The target is the ECF RNA polymerase sigma factor SigR from Planctomycetia, possibly one domain of it: MNSREPLRIDNAALIQAGFRYALSLTHHTHDAEDLIQQACMKILRAKGTLVSKSYLFTTIRNQFIDAGRCRSESQAPEGSVESLAEEVTNHVLTVDRRLDMEQVLDCLRTEEREALFLNCVEGYTASEIAEITGQPRGTVLSHLSRARKRLQQARSMQDQVETR

The starting design is a 72-residue minibinder: MTVEEIKRLFRTSSPFSPLRRFFETGDGEAAFEVARAAARSARDPRDFRRAFIFAALLDALLSEERRRRRRR

Modelled complex:
């Protein structure tokens, strides 16, 4: 009986990376768990293997977009997760109070948070992110620039509070 | 500042002061790589979020520092 390379180790690492990406998109643990599970099942049914990290990420993103479209079509008067995060950001920045580091991620827009994850955590270039997300490279650069600006603004607001 | 000290700071709610110290001592790139590695290995969602934001803040500060140096 021939020993096979343990694909489970490689698959476990891919699934964990996919879960972190799903967390960056959904900002909700249970939604991220569902998203990674659905994406993995879809890929395994179609390909028999997870293929690659970039393929998994593209599948996760497509599933996330489809889920957001379904919510939009069935609609709620309330905004999406992105709208809620935007409202929290404005409140925190304008109230002039101590900013918790974890709240900074909550205040980023979904595409900004996604771009930061793919660039800072996974180390993808803007061109590679454009391939994964299907966005123009210039759009990816804009997301990164705005995300960095928001983070620098949050740091500046925190410095003002601490020096008062 | 040591790798273990940096990892401990990922658990605090106010890491901004240590970030300033990293850039003053020139350790900002090392701190970024530690934060990035922690984010890439985190299994718990809270550990991931803290490591991720720490890496992103360091990246933003490093990007600003690189622009200042390129002026010359």
């Amino acid at each position: 009986m021939n020993s096979r390379e343990p694909l489970r180790i490689d698959n476990a690492a891919l699934i964990q990376a996919g879960f972190r990406y799903a967390l960056s998109l959904t900002h909700h643990t249970h939604d991220a768990e569902d998203l990674i599970q659905q994406a993995c099942m879809k890929i395994l049914r179609a390909k028999g293997t997870l293929v690659s990290k970039s393929y998994l990420f593209t599948t996760i993103r497509n599933q996330f977009i489809d889920a957001g479209r379904c919510r939009s079509e069935s609609q709620a008067p309330e905004g999406s997760v992105e709208s809620l995060a935007e409202e929290v950001t404005n409140h925190v920045l304008t109230v002039d109070r101590r900013l918790d580091m974890e709240q900074v991620l909550d205040c980023l827009r979904t595409e900004e948070r996604e771009a930061l994850f793919l660039n800072c955590v996974e180390g993808y270039t803007a061109s590679e992110i454009a391939e994964i997300t299907g966005q123009p490279r210039g759009t990816v650069l804009s997301h990164l620039s705005r995300a960095r600006k928001r983070l620098q603004q949050a740091r500046s607001m925190q410095d003002q509070v601490e020096t008062r | 500042m040591t790798v273990e000290e940096i990892k401990r700071l990922f658990r605090t709610s106010s890491p901004f002061s240590p970030l300033r110290r990293f850039f003053e001592t020139g350790d900002g790139e090392a701190a970024f790589e530690v934060a990035r590695a922690a984010a890439r290995s985190a299994r718990d969602p809270r550990d991931f979020r803290r490591a991720f934001i720490f890496a992103a803040l360091l990246d933003a500060l490093l990007s600003e520092e690189r622009r200042r140096r390129r002026r010359r």

The site is mostly helical. Target residues F19, L23, M101, V104, L105, L116, F117, C120, V121 and L151 offer a nonpolar surface, accompanied by the charged R20, R148 and R155. The binder meets it mainly through helices 3 and 4. All structures here are modeled, and every effect on binding is predicted from them, not measured.

Each step makes two replacements in the binder and is compared with the parent sequence, the best design so far. Replacements are carried forward only if the step comes out ahead.

What follows from P15->F and F48->M? The binder's loop residue P15 rests on target M101, and F48 in helix 4 lies against target R20, L23 and F117.

Prediction: The variant is inferior by the score. F15 still meets target M101, while M48 gains target F19 but loses F117. Losing contact between two aromatic rings may be the cost, though the replacements are not tested separately.

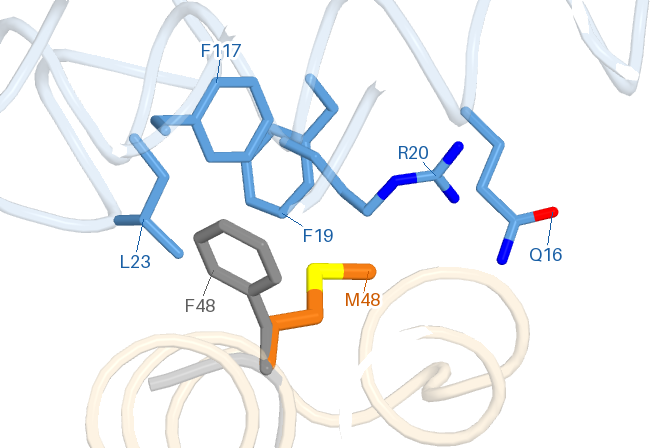
F48->M beside target F19, R20, L23 and F117, with the old side chain gray, the new one orange and target residues blue. Throughout, dashed lines are the polar contacts of just the one model drawn; the text follows the consensus of the predictions, so the two can differ.

How do R11->S and R50->G fare? R11 in helix 1 has no steady target contact, and R50 in helix 4 forms a salt bridge with target E102.

Prediction: The pair is predicted to be tolerated, and the parent sequence stays. Neither new residue keeps a steady hold on the target, which suggests that the salt bridge contributes little.

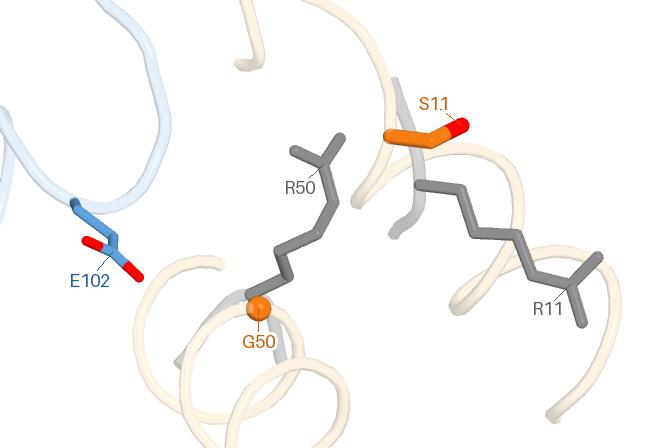
R50->G and R11->S, shown with target E102.

What about S13->N and P15->R, in the same loop? S13 grazes target M101, and P15 sits against it.

Prediction: The score hardly moves. N13 has no lasting contact, and R15 lies near the like-charged target R98. The proline's contact with M101 appears dispensable here.

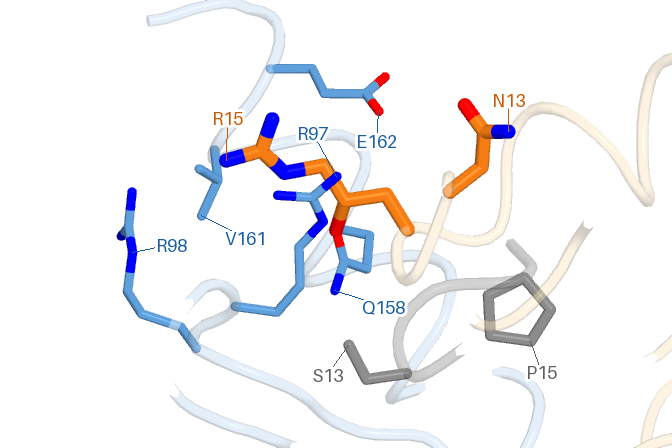
P15->R and S13->N near target R97, R98 and E162, with the old binder laid onto the new pose.

What happens with P15->A and F16->V? P15 touches target M101, and F16 in helix 2 leans on target R155 and Q158.

Prediction: The predicted effect is neutral. A15 lets go of the target, but V16 takes over the contact with target M101, perhaps offsetting the lost ring.

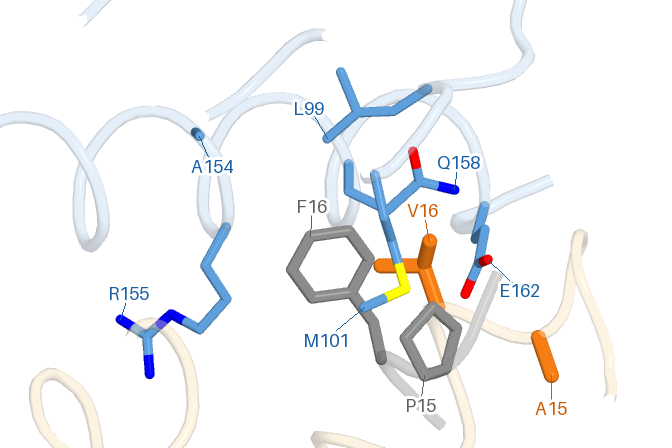
F16->V and P15->A among target M101, R155 and Q158.

Where do F32->V and R40->Q, both in helix 3, lead? F32 covers target C120. R40 touches target V121, sits near the like-charged K53 and hydrogen-bonds through its backbone to target R20.

Prediction: This step is predicted to impair binding. Q40 keeps the contacts with target R20 and V121 and adds a hydrogen bond to the V121 backbone. V32 no longer reaches target C120, making the shorter side chain there the likelier cause.

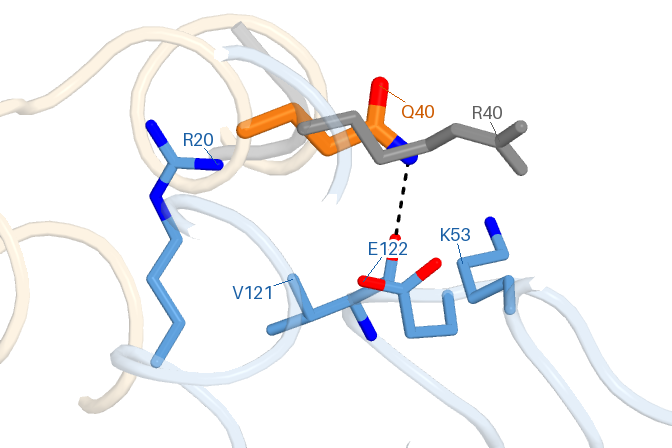
R40->Q with target R20, K53, V121 and E122.

What is the effect of R20->N and F54->I? The binder's own R20, in helix 2, is close to the like-charged target R155, and F54 in helix 4 skims target M101.

Prediction: The variant comes out level with the parent sequence. N20 hydrogen-bonds to target R155 and D159, and I54 settles against target M101. These contacts look favorable and leave the lack of gain unexplained.

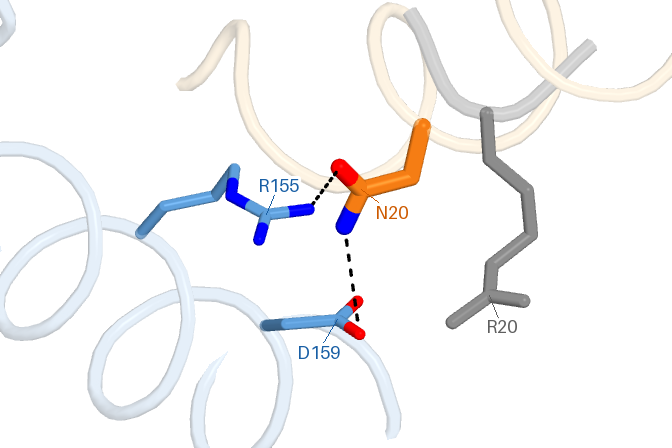
Binder R20->N beside target R155 and D159.

How does the design respond to S41->E and R49->F? S41 in helix 3 brushes target R20, and R49 in helix 4 rests on target L105.

Prediction: Predicted binding is essentially unchanged. E41 only brushes target R20 too, while F49 spreads over target L23, H27 and L105. A ring can apparently stand in for the long arginine side chain.

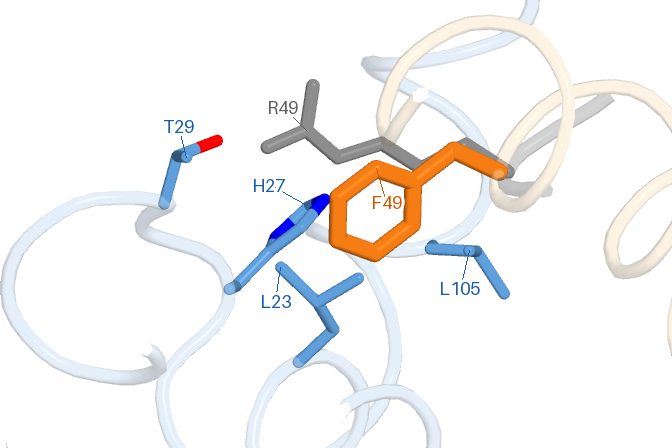
R49->F with target L23, H27, T29 and L105.

What comes of F52->E and I53->V in helix 4? F52 nestles among target L105, R113, L116, F117 and V121, and I53 meets target M101, V104 and L105.

Prediction: The predicted effect is negative, and the binder adopts a different pose. E52 has no steady partner, and V53 lands on target Q37. Burying a carboxylate among nonpolar groups is costly, so the glutamate is the more probable cause.

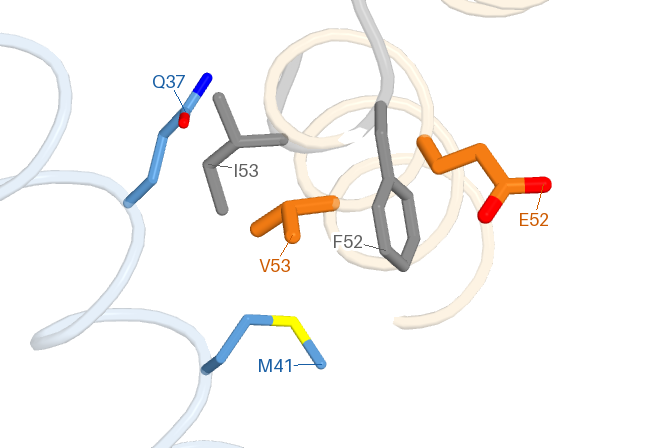
F52->E and I53->V near target Q37 and M41, with the old binder laid onto the new pose.

What do A30->R and A56->I do? A30 in helix 3 makes no steady target contact, and A56 in helix 4 only just reaches target L116, C120 and L151.

Prediction: The pair is predicted to improve binding, and both replacements enter the parent sequence. I56 fits against those same target residues, whereas R30 remains without a partner. The larger nonpolar side chain probably fills space that alanine leaves empty, though an indirect contribution from R30 is possible.

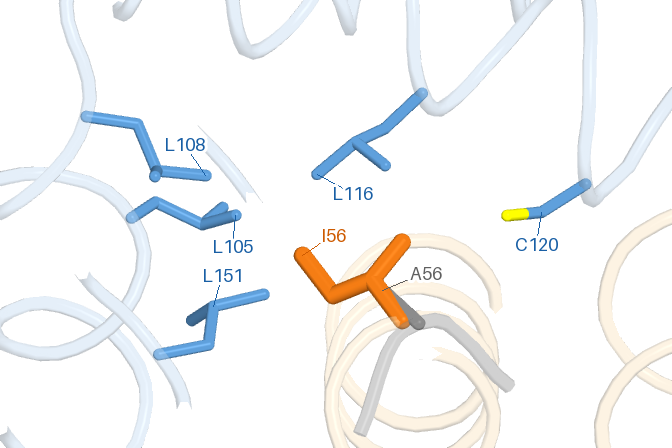
A56->I among target L116, C120 and L151.

How do I56->Y and S63->D compare with the parent sequence? I56 contacts target L116, C120 and L151, and S63, further along helix 4, grazes target R148 and Q152.

Prediction: The variant comes out behind. Y56 reaches target V104, L108 and A147 but leaves C120, and D63 forms a salt bridge with target R148. Binder R36 and R40 lose their hydrogen bonds to the target V121 backbone, so the bulky tyrosine may be nudging helix 3 out of place.

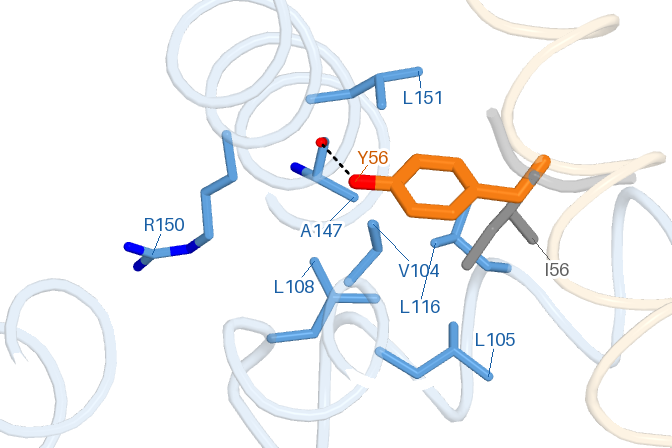
I56->Y among target V104, L108, L116, A147 and L151.

What results from R40->Y and L57->M? R40 now has a salt bridge with target E122 and hydrogen bonds to the V121 and E122 backbones. L57 in helix 4 lies on target V104 and L151.

Prediction: Both are predicted to be tolerated together, without being adopted. Y40 rests on target V121 and E122 and hydrogen-bonds to K53, and M57 adds target R155. The new contacts may balance the lost polar ones.

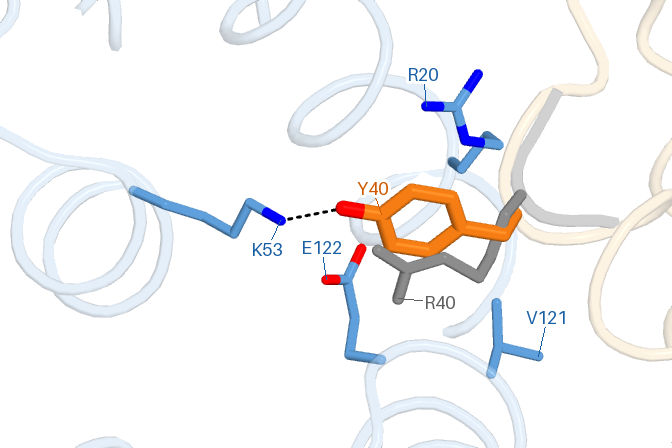
R40->Y with target R20, K53, V121 and E122.

What if P15->I accompanies F48->L? P15 touches target M101, and F48 sits against target R20, L23 and F117.

Prediction: The result is far inferior by the score. I15 retains target M101, but L48 loses target F117, as methionine does. Since other replacements at position 15 are tolerated, suspicion falls on the missing ring at 48.

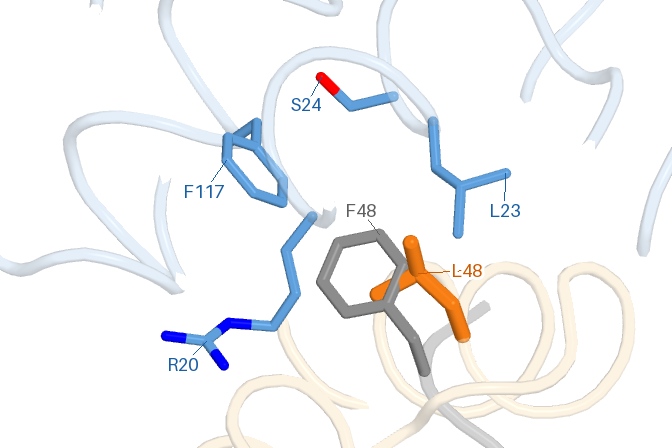
F48->L beside target R20, L23, S24 and F117.

And F32->S together with F48->L? F32 lies on target C120, and F48 on target R20, L23 and F117.

Prediction: The combination is predicted to be severely damaging. The binder cannot be placed reliably, so its new contacts are unknown. Removing both rings plausibly takes support from helices 3 and 4 at once.

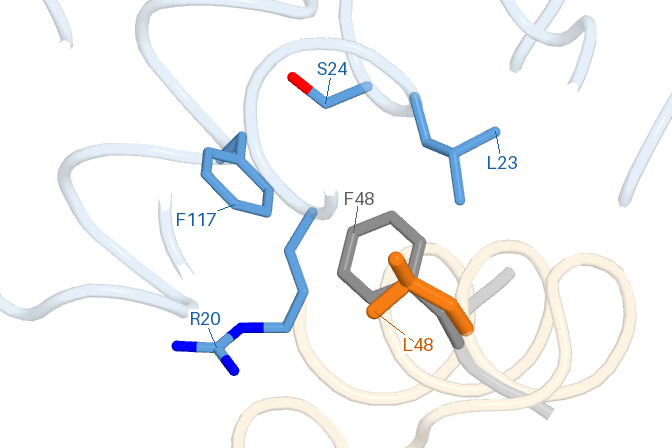
F48->L, drawn with target R20, L23, S24 and F117.

Where do L9->I and I53->T leave the design? L9 in helix 1 has no steady target contact, and I53 presses on target M101, V104 and L105.

Prediction: This variant is superior by the score and becomes the parent sequence. I9 stays off the interface, and T53 keeps target M101 and V104 while giving up L105. Binder R49 now meets target L105, and binder P15 reaches target L99. The smaller threonine may let its neighbors settle, but the contacts do not establish which replacement is responsible.

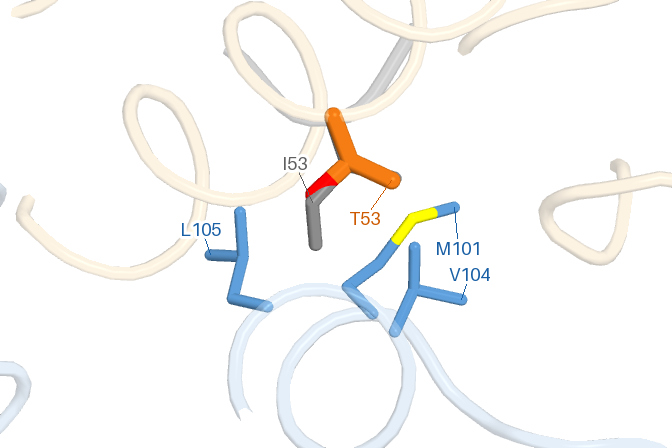
I53->T with target M101, V104 and L105.

What is expected of F16->L and F32->V? F16 by now spans target L99, V104, A154, R155 and Q158, and F32 still covers target C120.

Prediction: The predicted effect is strongly negative. L16 retains only target R155 and Q158, and V32 has no steady contact. Reduced packing in two separate places probably outweighs the gains elsewhere, including a salt bridge from binder R50 to target E102.

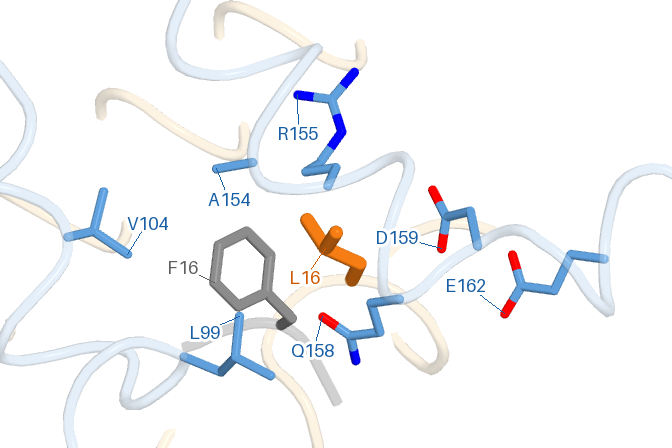
F16->L among target L99, V104, A154, R155 and Q158.

How do R49->T and L57->M turn out? R49 hydrogen-bonds to target T29 and rests on L105, and L57 touches target V104 and L151.

Prediction: They are predicted to impair binding. T49 merely skims target E102 and L105, and M57 exchanges target V104 for R155. With M57 and the large F49 each tolerated in earlier steps, lost reach at position 49 is the likelier explanation.

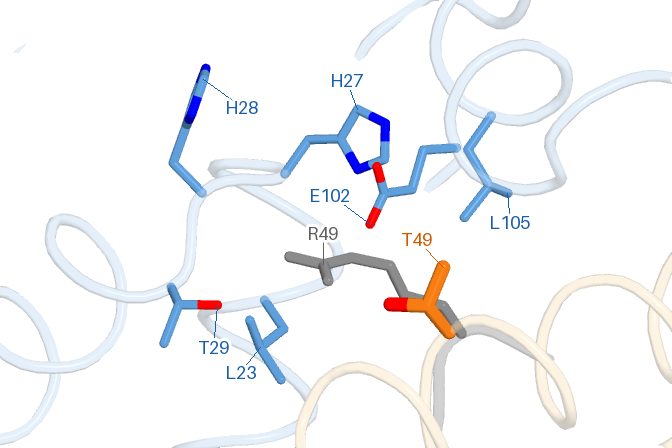
R49->T near target T29, E102 and L105.

What does pairing R11->A with F16->L bring? R11 has no steady target partner, and F16 contacts target L99, V104, A154, R155 and Q158.

Prediction: The pair comes out behind. A11 stays clear of the target, and L16 holds only target L99, pointing to lost packing at position 16. Valine is tolerated there in an earlier parent sequence, perhaps because F16 is less engaged in that design. The steeper fall when F32->V accompanies F16->L suggests that F32 matters too.

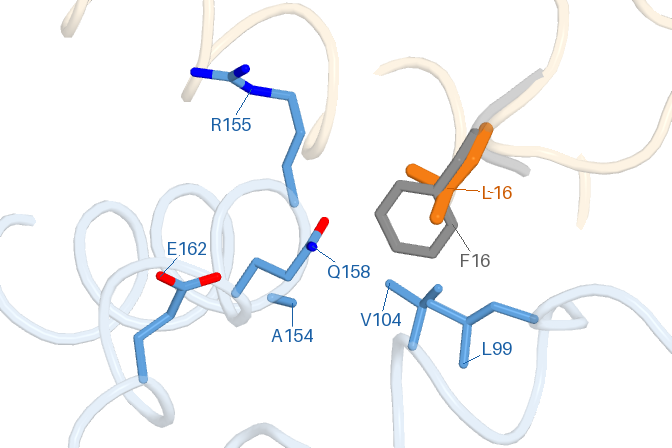
F16->L with target L99, V104, A154, R155 and Q158.

What follows from F52->P and D59->Y in helix 4? F52 lies among target L105, R113, F117 and V121. D59 touches target C120 and forms a salt bridge with target R148.

Prediction: The variant falls far behind in the prediction, and no dependable pose emerges. Proline probably disrupts the helix as well as removing the ring, and tyrosine cannot form the salt bridge. Their shares of the loss cannot be separated.

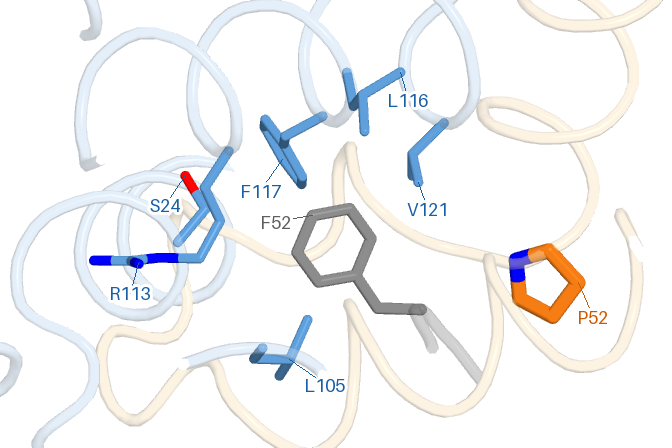
F52->P near target L105, R113, F117 and V121, with the variant laid onto the earlier design's pose.

How do R43->Y and E64->P fare? The loop residue R43 lightly brushes target Q16, F19 and R20, and E64 in helix 4 leans on target Q152.

Prediction: The step is predicted to be damaging. Y43 rests against target Q16, P64 has no steady contact, and binder R67 moves up against the like-charged target R148. Distortion of helix 4 by proline is a plausible reason.

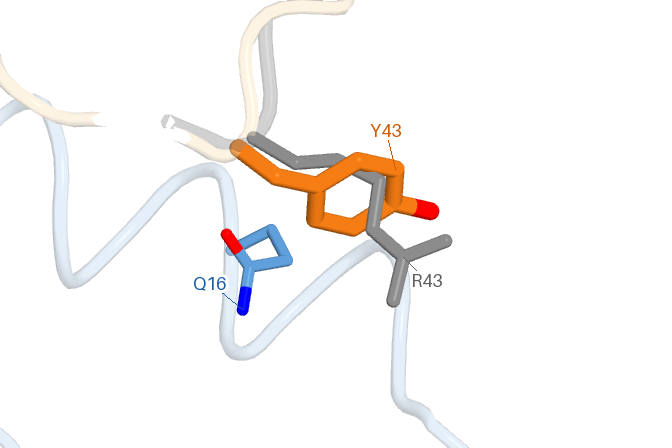
R43->Y beside target Q16.

The best design overall carries L9->I, A30->R, I53->T and A56->I. It is far superior to the starting design by the score, and its interface is predicted with confidence.

Its sequence is: MTVEEIKRIFRTSSPFSPLRRFFETGDGERAFEVARAAARSARDPRDFRRAFTFAILLDALLSEERRRRRRR

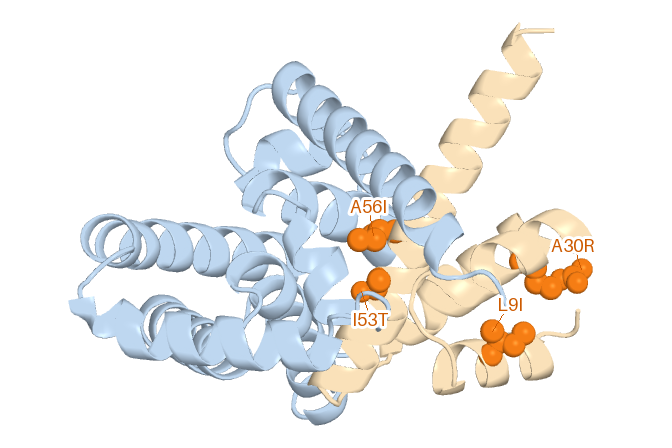
The whole final complex, with the target pale blue, the binder pale orange and side chains that differ from the start as orange spheres.

What does this target want from a binder? The predictions favor a well-fitted, largely nonpolar face on helix 4, although paired replacements make each position's role an inference. That face has phenylalanine at 48 and 52, both against target F117, and isoleucine at 56, between alanine and tyrosine in size, against target L116, C120 and L151. The smaller threonine suits position 53, and a long or large side chain suits 49. Beyond that helix, the predictions favor binder F32 on target C120 and binder F16 between target L99 and R155.

Polar contacts complete the modeled interface: the binder's backbone from 39 to 42 holds target R20, binder R36 and R40 bond to the target backbone around V121, and binder D59 pairs with target R148. Extra hydrogen bonds or salt bridges bring no reliable predicted gain, and binder positions 11, 15 and 50 appear permissive. The predictions argue against trimming the rings at 16, 32 and 48, placing a charge at 52, overfilling 56 or introducing proline into the body of helix 4.